Q: The target is a periplasmic protein from Helicobacter, with this sequence: MKKALLVLGFSGILFALPPHLSPKEEIKGINVEVFDRASFSQKREALKIDYEFKKQEHKSNEKYRQNDRKLDYDIRMLRIDLQEAKSIRDEAKVNTILTQIVKLEEKKRLNKEEERTQREKIQSQRISKIYQQLGIQ

The starting minibinder is: HHHDDQRQILSQLINMLQDLVDRMRRRRRRRRQRRQQQRQSSQSQQDTRQKAQNRGSDDDQSYDDDDDDDDDDDDDDDDDAMQSLLRLLLELLD

A model of the two together, with the target as the first chain:
């Protein structure tokens, strides 16, 4: 009789679930079935790893965006200097300032490329480390 | 000489613009591949789950392009870079 009481208690729980719930990834980029099959200890560790890598990604993105804001400021100031040099028709200074602006635009482009590369690296390491924790190689 | 300097600046600008176009093409290709894989996975899940549910259930448009936030930011950054380089090109020609 004690086993029959446990079976009845479970039937009520199954009817309480909303019919429109779709399973969503608990961790972006991690297969839902792999996560769901994992032990509770593995699930907790996977979520800790996801949290730590998202912090690392945020710090990395902020570093590069700070560099970009500084470069953008320097370019905007040089564009003002450019207009001043044009107003007095100083052609040599115009060419010097244009060369400086192009050099800073190249640094901006490289800084953005490094940000994207580092972000992809962090995301790849996050996914790989989480799958290792979940028992997938 | 001034002519050599301006040719060098122009050549660098063209290379930077070409690199931007190539980067945007690669990102569009990756985005298409992700949507293709997501559609296949979602279709497989729907086939196994929807058999028990009746018609009339509406999937509200939850718009499951969650990873597009990084792509949208990168698109905006590349648009800004394109505009900045085009402005510089116009100033060189002026």
């Amino acid at each position: 009789m004690k086993k029959a009481l446990l079976v009845l208690g479970f039937s009520g729980i199954l009817f309480a679930l909303p019919p429109h719930l779709s399973p969503k990834e608990e961790i972006k980029g991690i297969n839902v079935e792999v996560f769901d099959r994992a032990s509770f200890s593995q699930k907790r560790e996977a979520l800790k790893i996801d949290y730590e890598f998202k912090k690392q990604e945020h710090k990395s993105n902020e570093k590069y965006r700070q560099n970009d804001r500084k470069l953008d400021y320097d370019i905007r100031m040089l564009r003002i200097d450019l207009q001043e040099a044009k107003s007095i028709r100083d052609e040599a200074k115009v060419n010097t300032i244009l060369t400086q602006i192009v050099k800073l635009e190249e640094k901006k482009r490289l800084n953005k490329e490094e940000e994207r590369t580092q972000r992809e690296k962090i995301q790849s390491q996050r996914i790989s480390k989480i799958y290792q924790q979940l028992g997938i190689q | 000489h001034h002519h050599d300097d301006q040719r060098q600046i122009l050549s660098q600008l063209i290379n930077m613009l070409q690199d931007l176009v190539d980067r945007m093409r690669r990102r569009r290709r990756r985005r298409r591949q992700r949507r293709q894989q997501q559609r296949q996975s979602s279709q497989s899940q729907q086939d196994t789950r929807q058999k028990a549910q009746n018609r009339g259930s509406d999937d509200d448009q939850s718009y499951d392009d969650d990873d597009d936030d990084d792509d949208d930011d990168d698109d905006d950054d590349d648009d800004d870079a394109m505009q900045s380089l085009l402005r510089l090109l116009l100033e060189l020609l002026d």

A: The structures here are all models, so every effect on binding is a prediction rather than a measurement.

Q: What does the first trial, M16V+E91A in the binder, do?

A: The predicted effect is negative, so the starting design remains the parent. There, M16 on the binder's first helix rests against target E105, E106 and R109, while E91 on its second helix touches target L82 and forms a salt bridge with K86. Both side chains shrink and a charge disappears. The variant has no reliable placement, so its contacts are unknown.

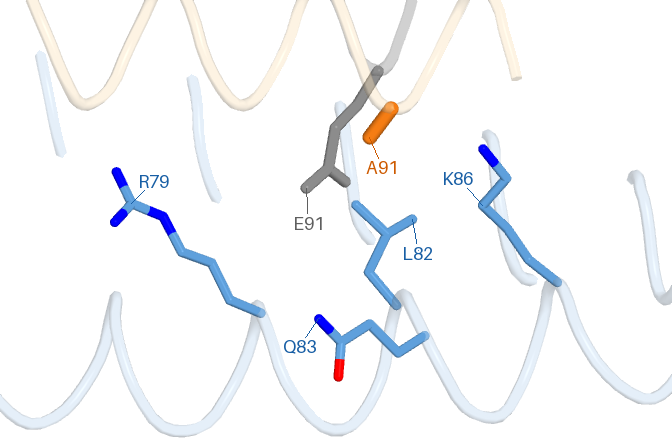
Binder E91A near target R79, L82, Q83 and K86, with the old side chain gray, the new one orange and target residues blue. The close-ups each come from a single predicted structure, whose polar contacts are dashed; the text goes by what most predictions agree on, which may be fewer bonds.

Q: What about D73A+D74Q, on the second helix?

A: This is also predicted to be negative, and is dropped. Binder D73 only grazes target R65, but D74 forms salt bridges with target K112, R116 and R119. Neutral glutamine cannot do that, which is a plausible cause, though the model is too uncertain to show new contacts.

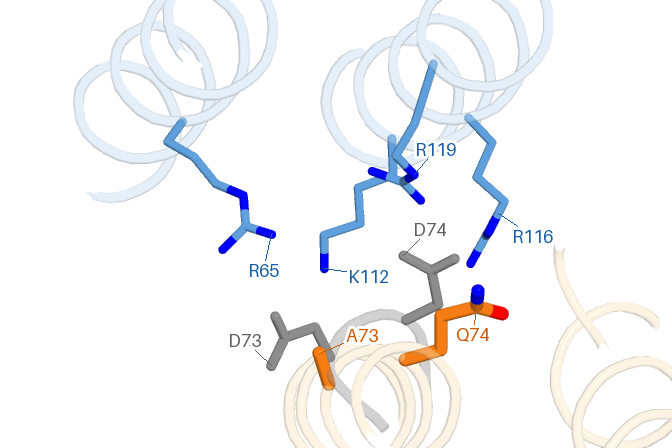
Binder D74Q and D73A beside target R65, K112, R116 and R119.

Q: And Q12H+E91M?

A: The prediction is negative, and the parent stays. Binder Q12 had leaned on target V102. Methionine at binder position 91 keeps a long side chain but gives up the charge that paired with target K86. Without a dependable pose, neither substitution can be singled out.

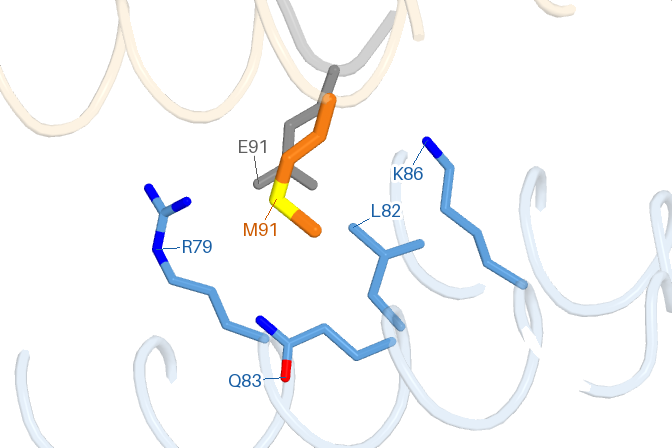
Binder E91M beside target R79, L82, Q83 and K86.

Q: How does M16H+Q53L fare?

A: Its predicted effect is negative, and it is set aside. Binder Q53, in a loop, merely brushes target P19. M16 is more involved, and a rigid, polar ring may fit poorly against target E105, E106 and R109, but the variant's placement is too doubtful to confirm that.

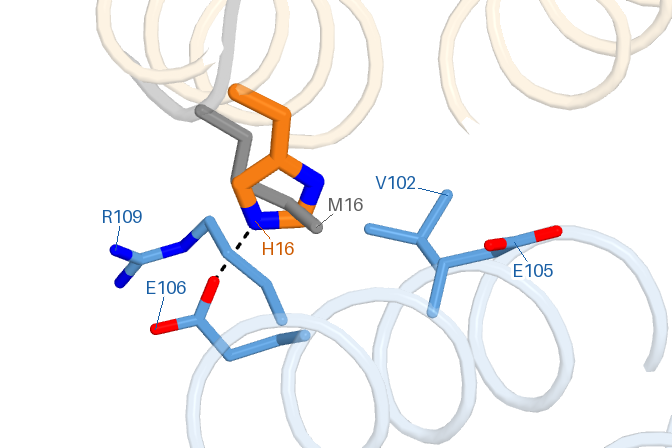
Binder M16H beside target V102, E105, E106 and R109.

Q: Next is Q6R+R23L, both on the first helix.

A: The predicted effect is positive, and this becomes the parent. Binder R6 keeps the glutamine's hydrogen bond to target N95, lies against that residue and adds a salt bridge to target E91. Binder R23 had paired with target E113 but sat near the like charges of R109 and R116; leucine rests on E113 without that repulsion. Either change could explain the gain, which comes even though the binder shifts, its L13 leaves target V102 and its S84 loses hydrogen bonding to target R79.

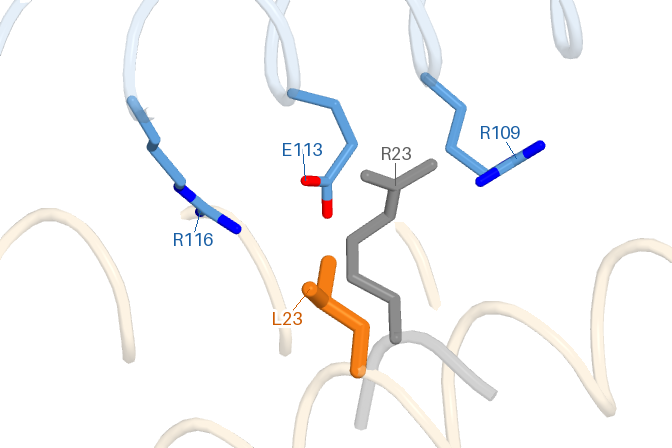
Binder R23L beside target R109, E113 and R116.

Q: What happens with K51S+A52S?

A: The predicted effect is neutral, so the parent is retained. These first-helix positions make no lasting contact with the target before or after, although the pose moves.

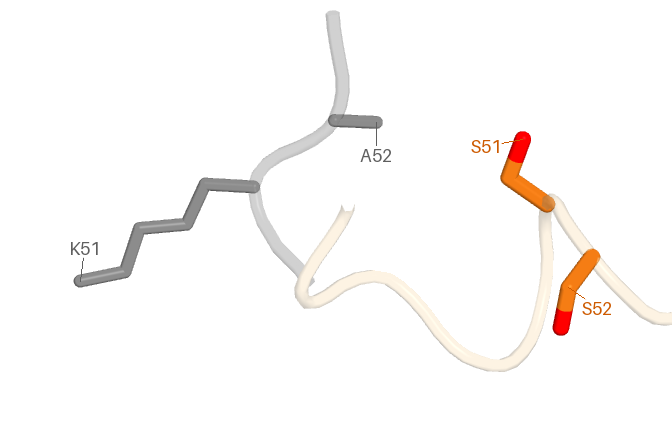
Binder A52S and K51S, with the old binder overlaid on the new pose and no target residue near enough to draw.

Q: And R27K+Q46R?

A: The prediction is essentially unchanged, and neither is kept. Lysine at binder position 27 leaves a positive charge near target R116, just as arginine did, and position 46 stays out of contact. The binder shifts and loses some contacts with target E113, R116 and R119, at no clear cost.

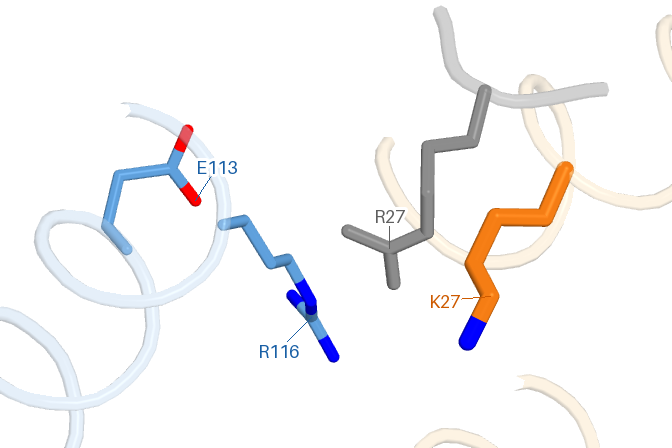
Binder R27K beside target E113 and R116.

Q: What does R27H+G56E+D74N give?

A: A negative predicted effect, leaving the parent in place. Histidine should ease the repulsion from target R116, and binder G56 is a loop residue with no regular target contact. Asparagine keeps the shape of binder D74 but removes the charge that paired with target R116 and R119. That makes it the likeliest cause, though no trustworthy pose emerges.

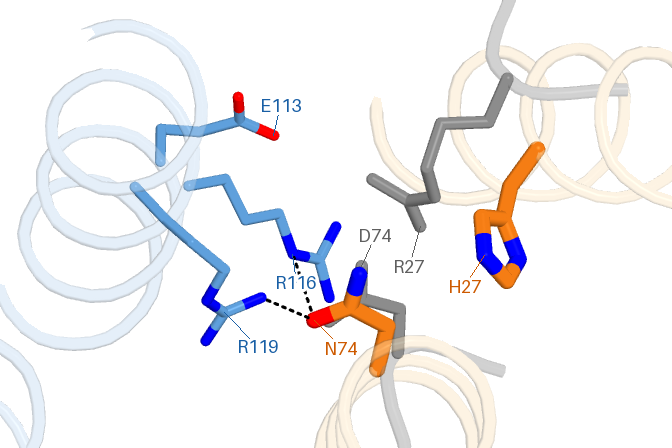
Binder D74N and R27H beside target E113, R116 and R119.

Q: How about D70Q+L92I, on the second helix?

A: This one is predicted to be positive and is carried forward. Binder D70 had a salt bridge with target R119 but lay near the negative E57. Glutamine sheds both the attraction and the repulsion while still resting on R119. Binder I92 settles against target L98, which leucine only skimmed, and as the pose adjusts, binder R6 reaches L98 too. Better coverage of that hydrophobic residue may be what helps.

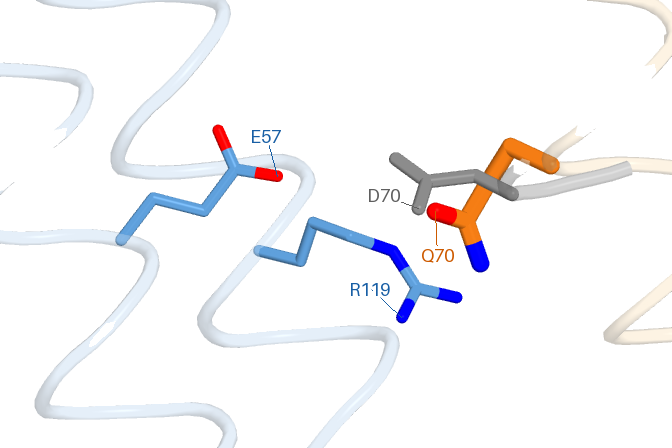
Binder D70Q beside target E57 and R119.

Q: What follows from Q45E+D66Q?

A: No appreciable change is predicted, so the parent stands. Both positions are marginal: binder position 45 trades a glancing touch on target V32 for one on P23, and position 66 does likewise from target K28 to K54.

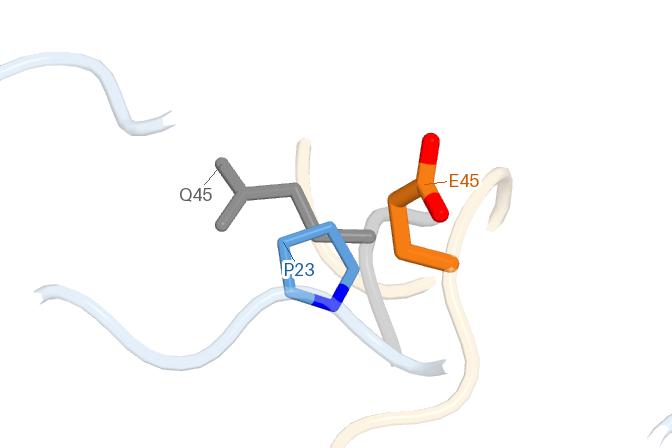
Binder Q45E near target P23, with the old binder overlaid on the new pose.

Q: And M16V+Q70E?

A: The predicted effect is neutral, and the pair is not adopted. Binder V16 keeps contact with target E106 but lets go of E105. Binder E70 restores the salt bridge to target R119 along with the repulsion from E57, which may offset it. The pose also moves, costing binder H2 its backbone hydrogen bond with target N95.

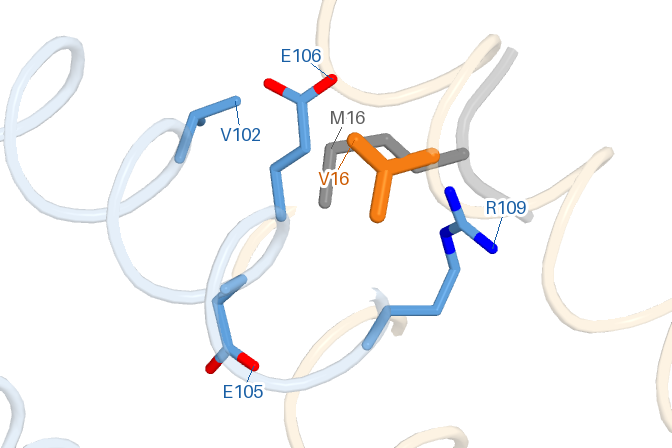
Binder M16V beside target V102, E105, E106 and R109.

Q: What is the outcome of R6K+S41T+E91L?

A: Negative, by prediction, so the parent holds. Binder K6 still pairs with target E91 and touches N95, but lacks arginine's hydrogen bond to N95 and its contact with L98. That suggests arginine's broader tip matters. Binder L91 retains the backbone hydrogen bond to target K86, though it removes an acid near that lysine and may share the blame. Binder position 41 stays clear of the target, and in the shifted pose binder R27 no longer rests on target R116.

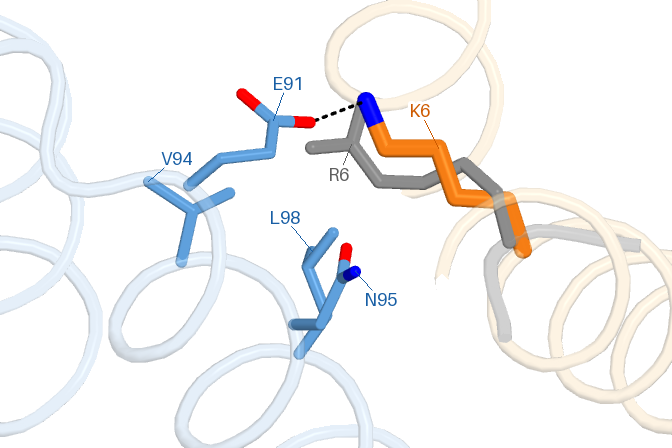
Binder R6K beside target E91, V94, N95 and L98.

Q: What about H2L+D5Q+M16V?

A: Together they have a positive predicted effect and form the new parent. Binder L2 sits on the small, nonpolar target A92 and preserves the backbone hydrogen bond to N95, while losing histidine's contact with target E91. Binder Q5 hydrogen-bonds to N95, which aspartate only touched. Binder V16 again keeps just target E106, and with the pose shifting, binder D19 comes to rest on target R109. Since M16V brought no gain in its earlier pairings, positions 2 and 5 are the likelier contributors.

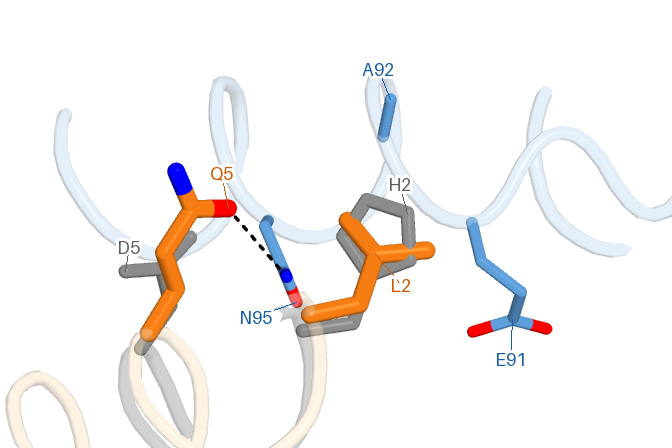
Binder H2L and D5Q beside target E91, A92 and N95.

Q: And D77E+A81Q?

A: The predicted effect is positive, and both pass into the parent. Binder A81 had no consistent contact, whereas glutamine reaches across to hydrogen-bond with target E105 and K112 and lies along K108 and R109. An amide can both donate and accept hydrogen bonds, which suits such mixed charges. Binder E77 moves its salt bridge from target K112 to R116 and makes a backbone hydrogen bond with K112, though it nears the negative E115.

In the adjusted pose, binder D78 pairs with target K112, binder L13 regains target V102, and binder L88 moves from V102 to L98. The new glutamine contacts look important, but are not tested alone.

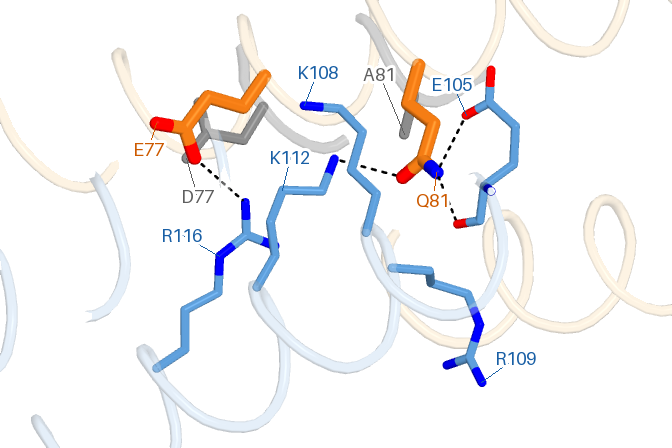
Binder D77E and A81Q beside target E105, K108, R109, K112 and R116.

Q: How does D66E+R87W compare?

A: Its predicted effect is neutral, and it is not kept. Binder position 66 is out of contact either way. W87 removes a like charge near target R79 but only brushes Q83. Gains and losses elsewhere may cancel: for example, binder S84 hydrogen-bonds to target R79 and binder D94 pairs with target K86, while binder E91 loses its bridge to R79 and binder L13 leaves target V102.

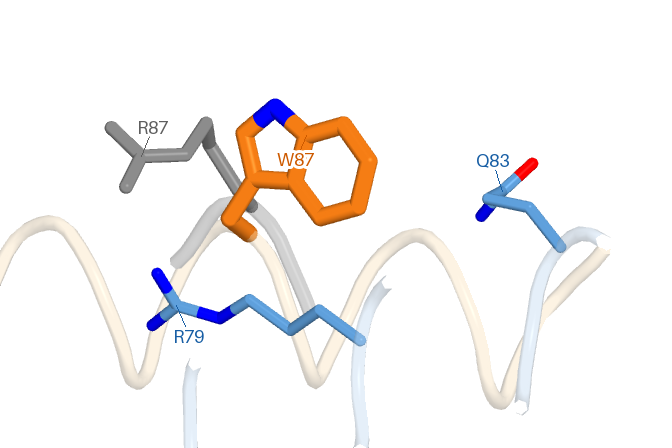
Binder R87W beside target R79 and Q83.

Q: What does Q12F+S62W+D74W do?

A: The predicted effect is strongly negative, so the parent remains. Binder F12 gains contact with target V102 and K103, and loop position 62 stays away from the target. Binder W74 still lies against target R116 and R119, but the salt bridges to them vanish, as does the backbone hydrogen bond to R116. Binder E77 also swaps target R116 for R65. Bulk appears to be a poor replacement for charge here, though the other substitutions may contribute.

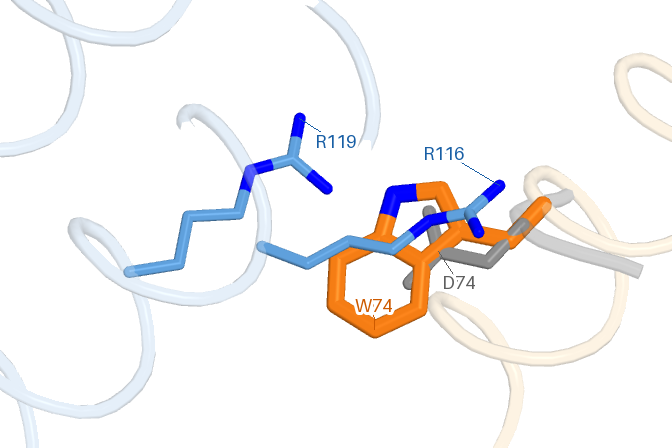
Binder D74W beside target R116 and R119.

Q: And L2I+D64E?

A: The prediction stays level, and the parent with it. Like leucine in the current parent, binder I2 touches target E91 and A92 and keeps the backbone hydrogen bond to N95. Loop position 64 has no persistent contact, and binder D78 loses its bridge to target K112 without evident penalty.

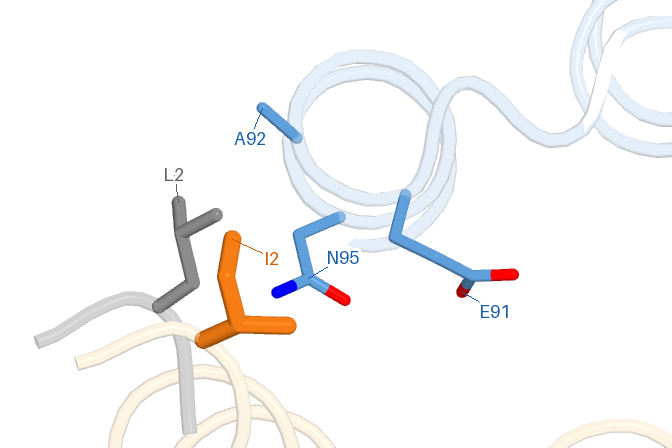
Binder L2I beside target E91, A92 and N95.

Q: What about D19E+R49Y?

A: Here too the predicted effect is neutral, and neither is adopted. In a shifted pose, binder E19 still rests on target R109 but loses aspartate's salt bridge, suggesting that this pairing is dispensable. Binder position 49 remains off the interface.

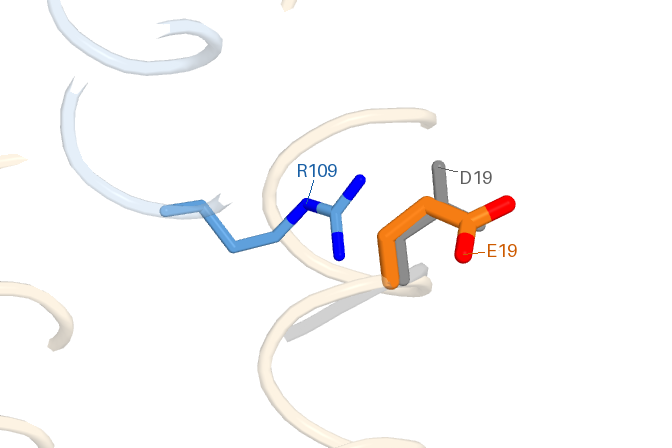
Binder D19E beside target R109.

Q: How does D74N+E91A turn out?

A: It has a negative predicted effect and is discarded. Binder N74 still touches target R116, but loses the backbone hydrogen bond there and the salt bridges to R116 and R119. Binder A91 gives up bridges to target R79 and K86, leaving a backbone hydrogen bond to K86. A new hydrogen bond from binder S84 to target R79 apparently cannot make up for the missing acids.

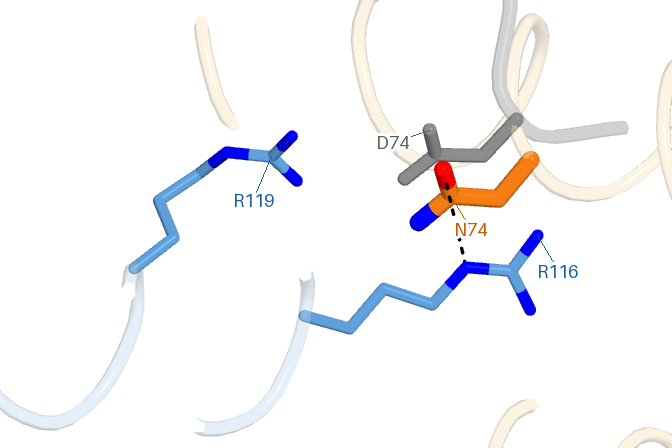
Binder D74N beside target R116 and R119.

Q: Which design comes out best overall?

A: The one carrying H2L+D5Q+Q6R+M16V+R23L+D70Q+D77E+A81Q+L92I, which is predicted to be far better than the start and has a confidently modelled interface. Its sequence is: HLHDQRRQILSQLINVLQDLVDLMRRRRRRRRQRRQQQRQSSQSQQDTRQKAQNRGSDDDQSYDDDDDDQDDDDDDEDDDQMQSLLRLLLEILD

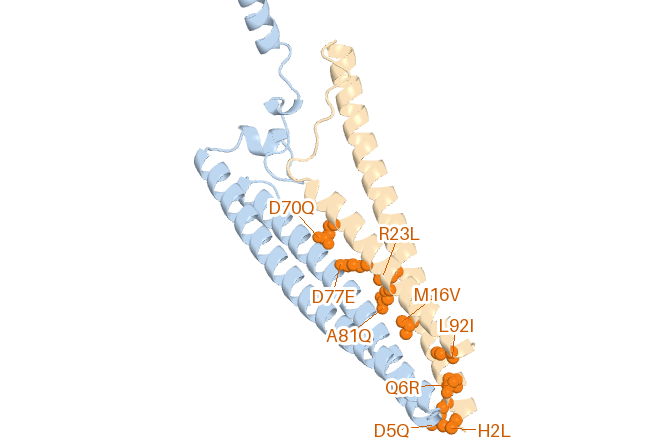
The whole final complex, with the target pale blue, the binder pale orange and side chains that differ from the start as orange spheres.

Q: What does this target want from a binder?

A: The predictions favor two helices that match nonpolar patches and charged clusters in turn. Binder I9, L13, L88 and I92 cover target L98, I101 and V102, while leucine or isoleucine at binder position 2 sits on target A92. Nearby, binder R6 and Q5 hydrogen-bond to target N95, with the arginine also pairing with target E91.

Binder acids D74, E77 and D78 face target K112, R116 and R119, and binder E91 faces target R79 and K86. Where the target's charges are mixed, neutral side chains appear to suit, as with binder L23, Q70 and Q81, although glutamate at 70 is tolerated. Substitutions confined to the binder's peripheral middle stretch change little.

Above all, the predictions argue against removing the acid at binder position 74 or 91, since every trial that does so comes out negative. They also caution against lysine at 6, histidine at 16 and ring side chains at 12. Substitutions always come in combinations here, so each single-position preference is an inference.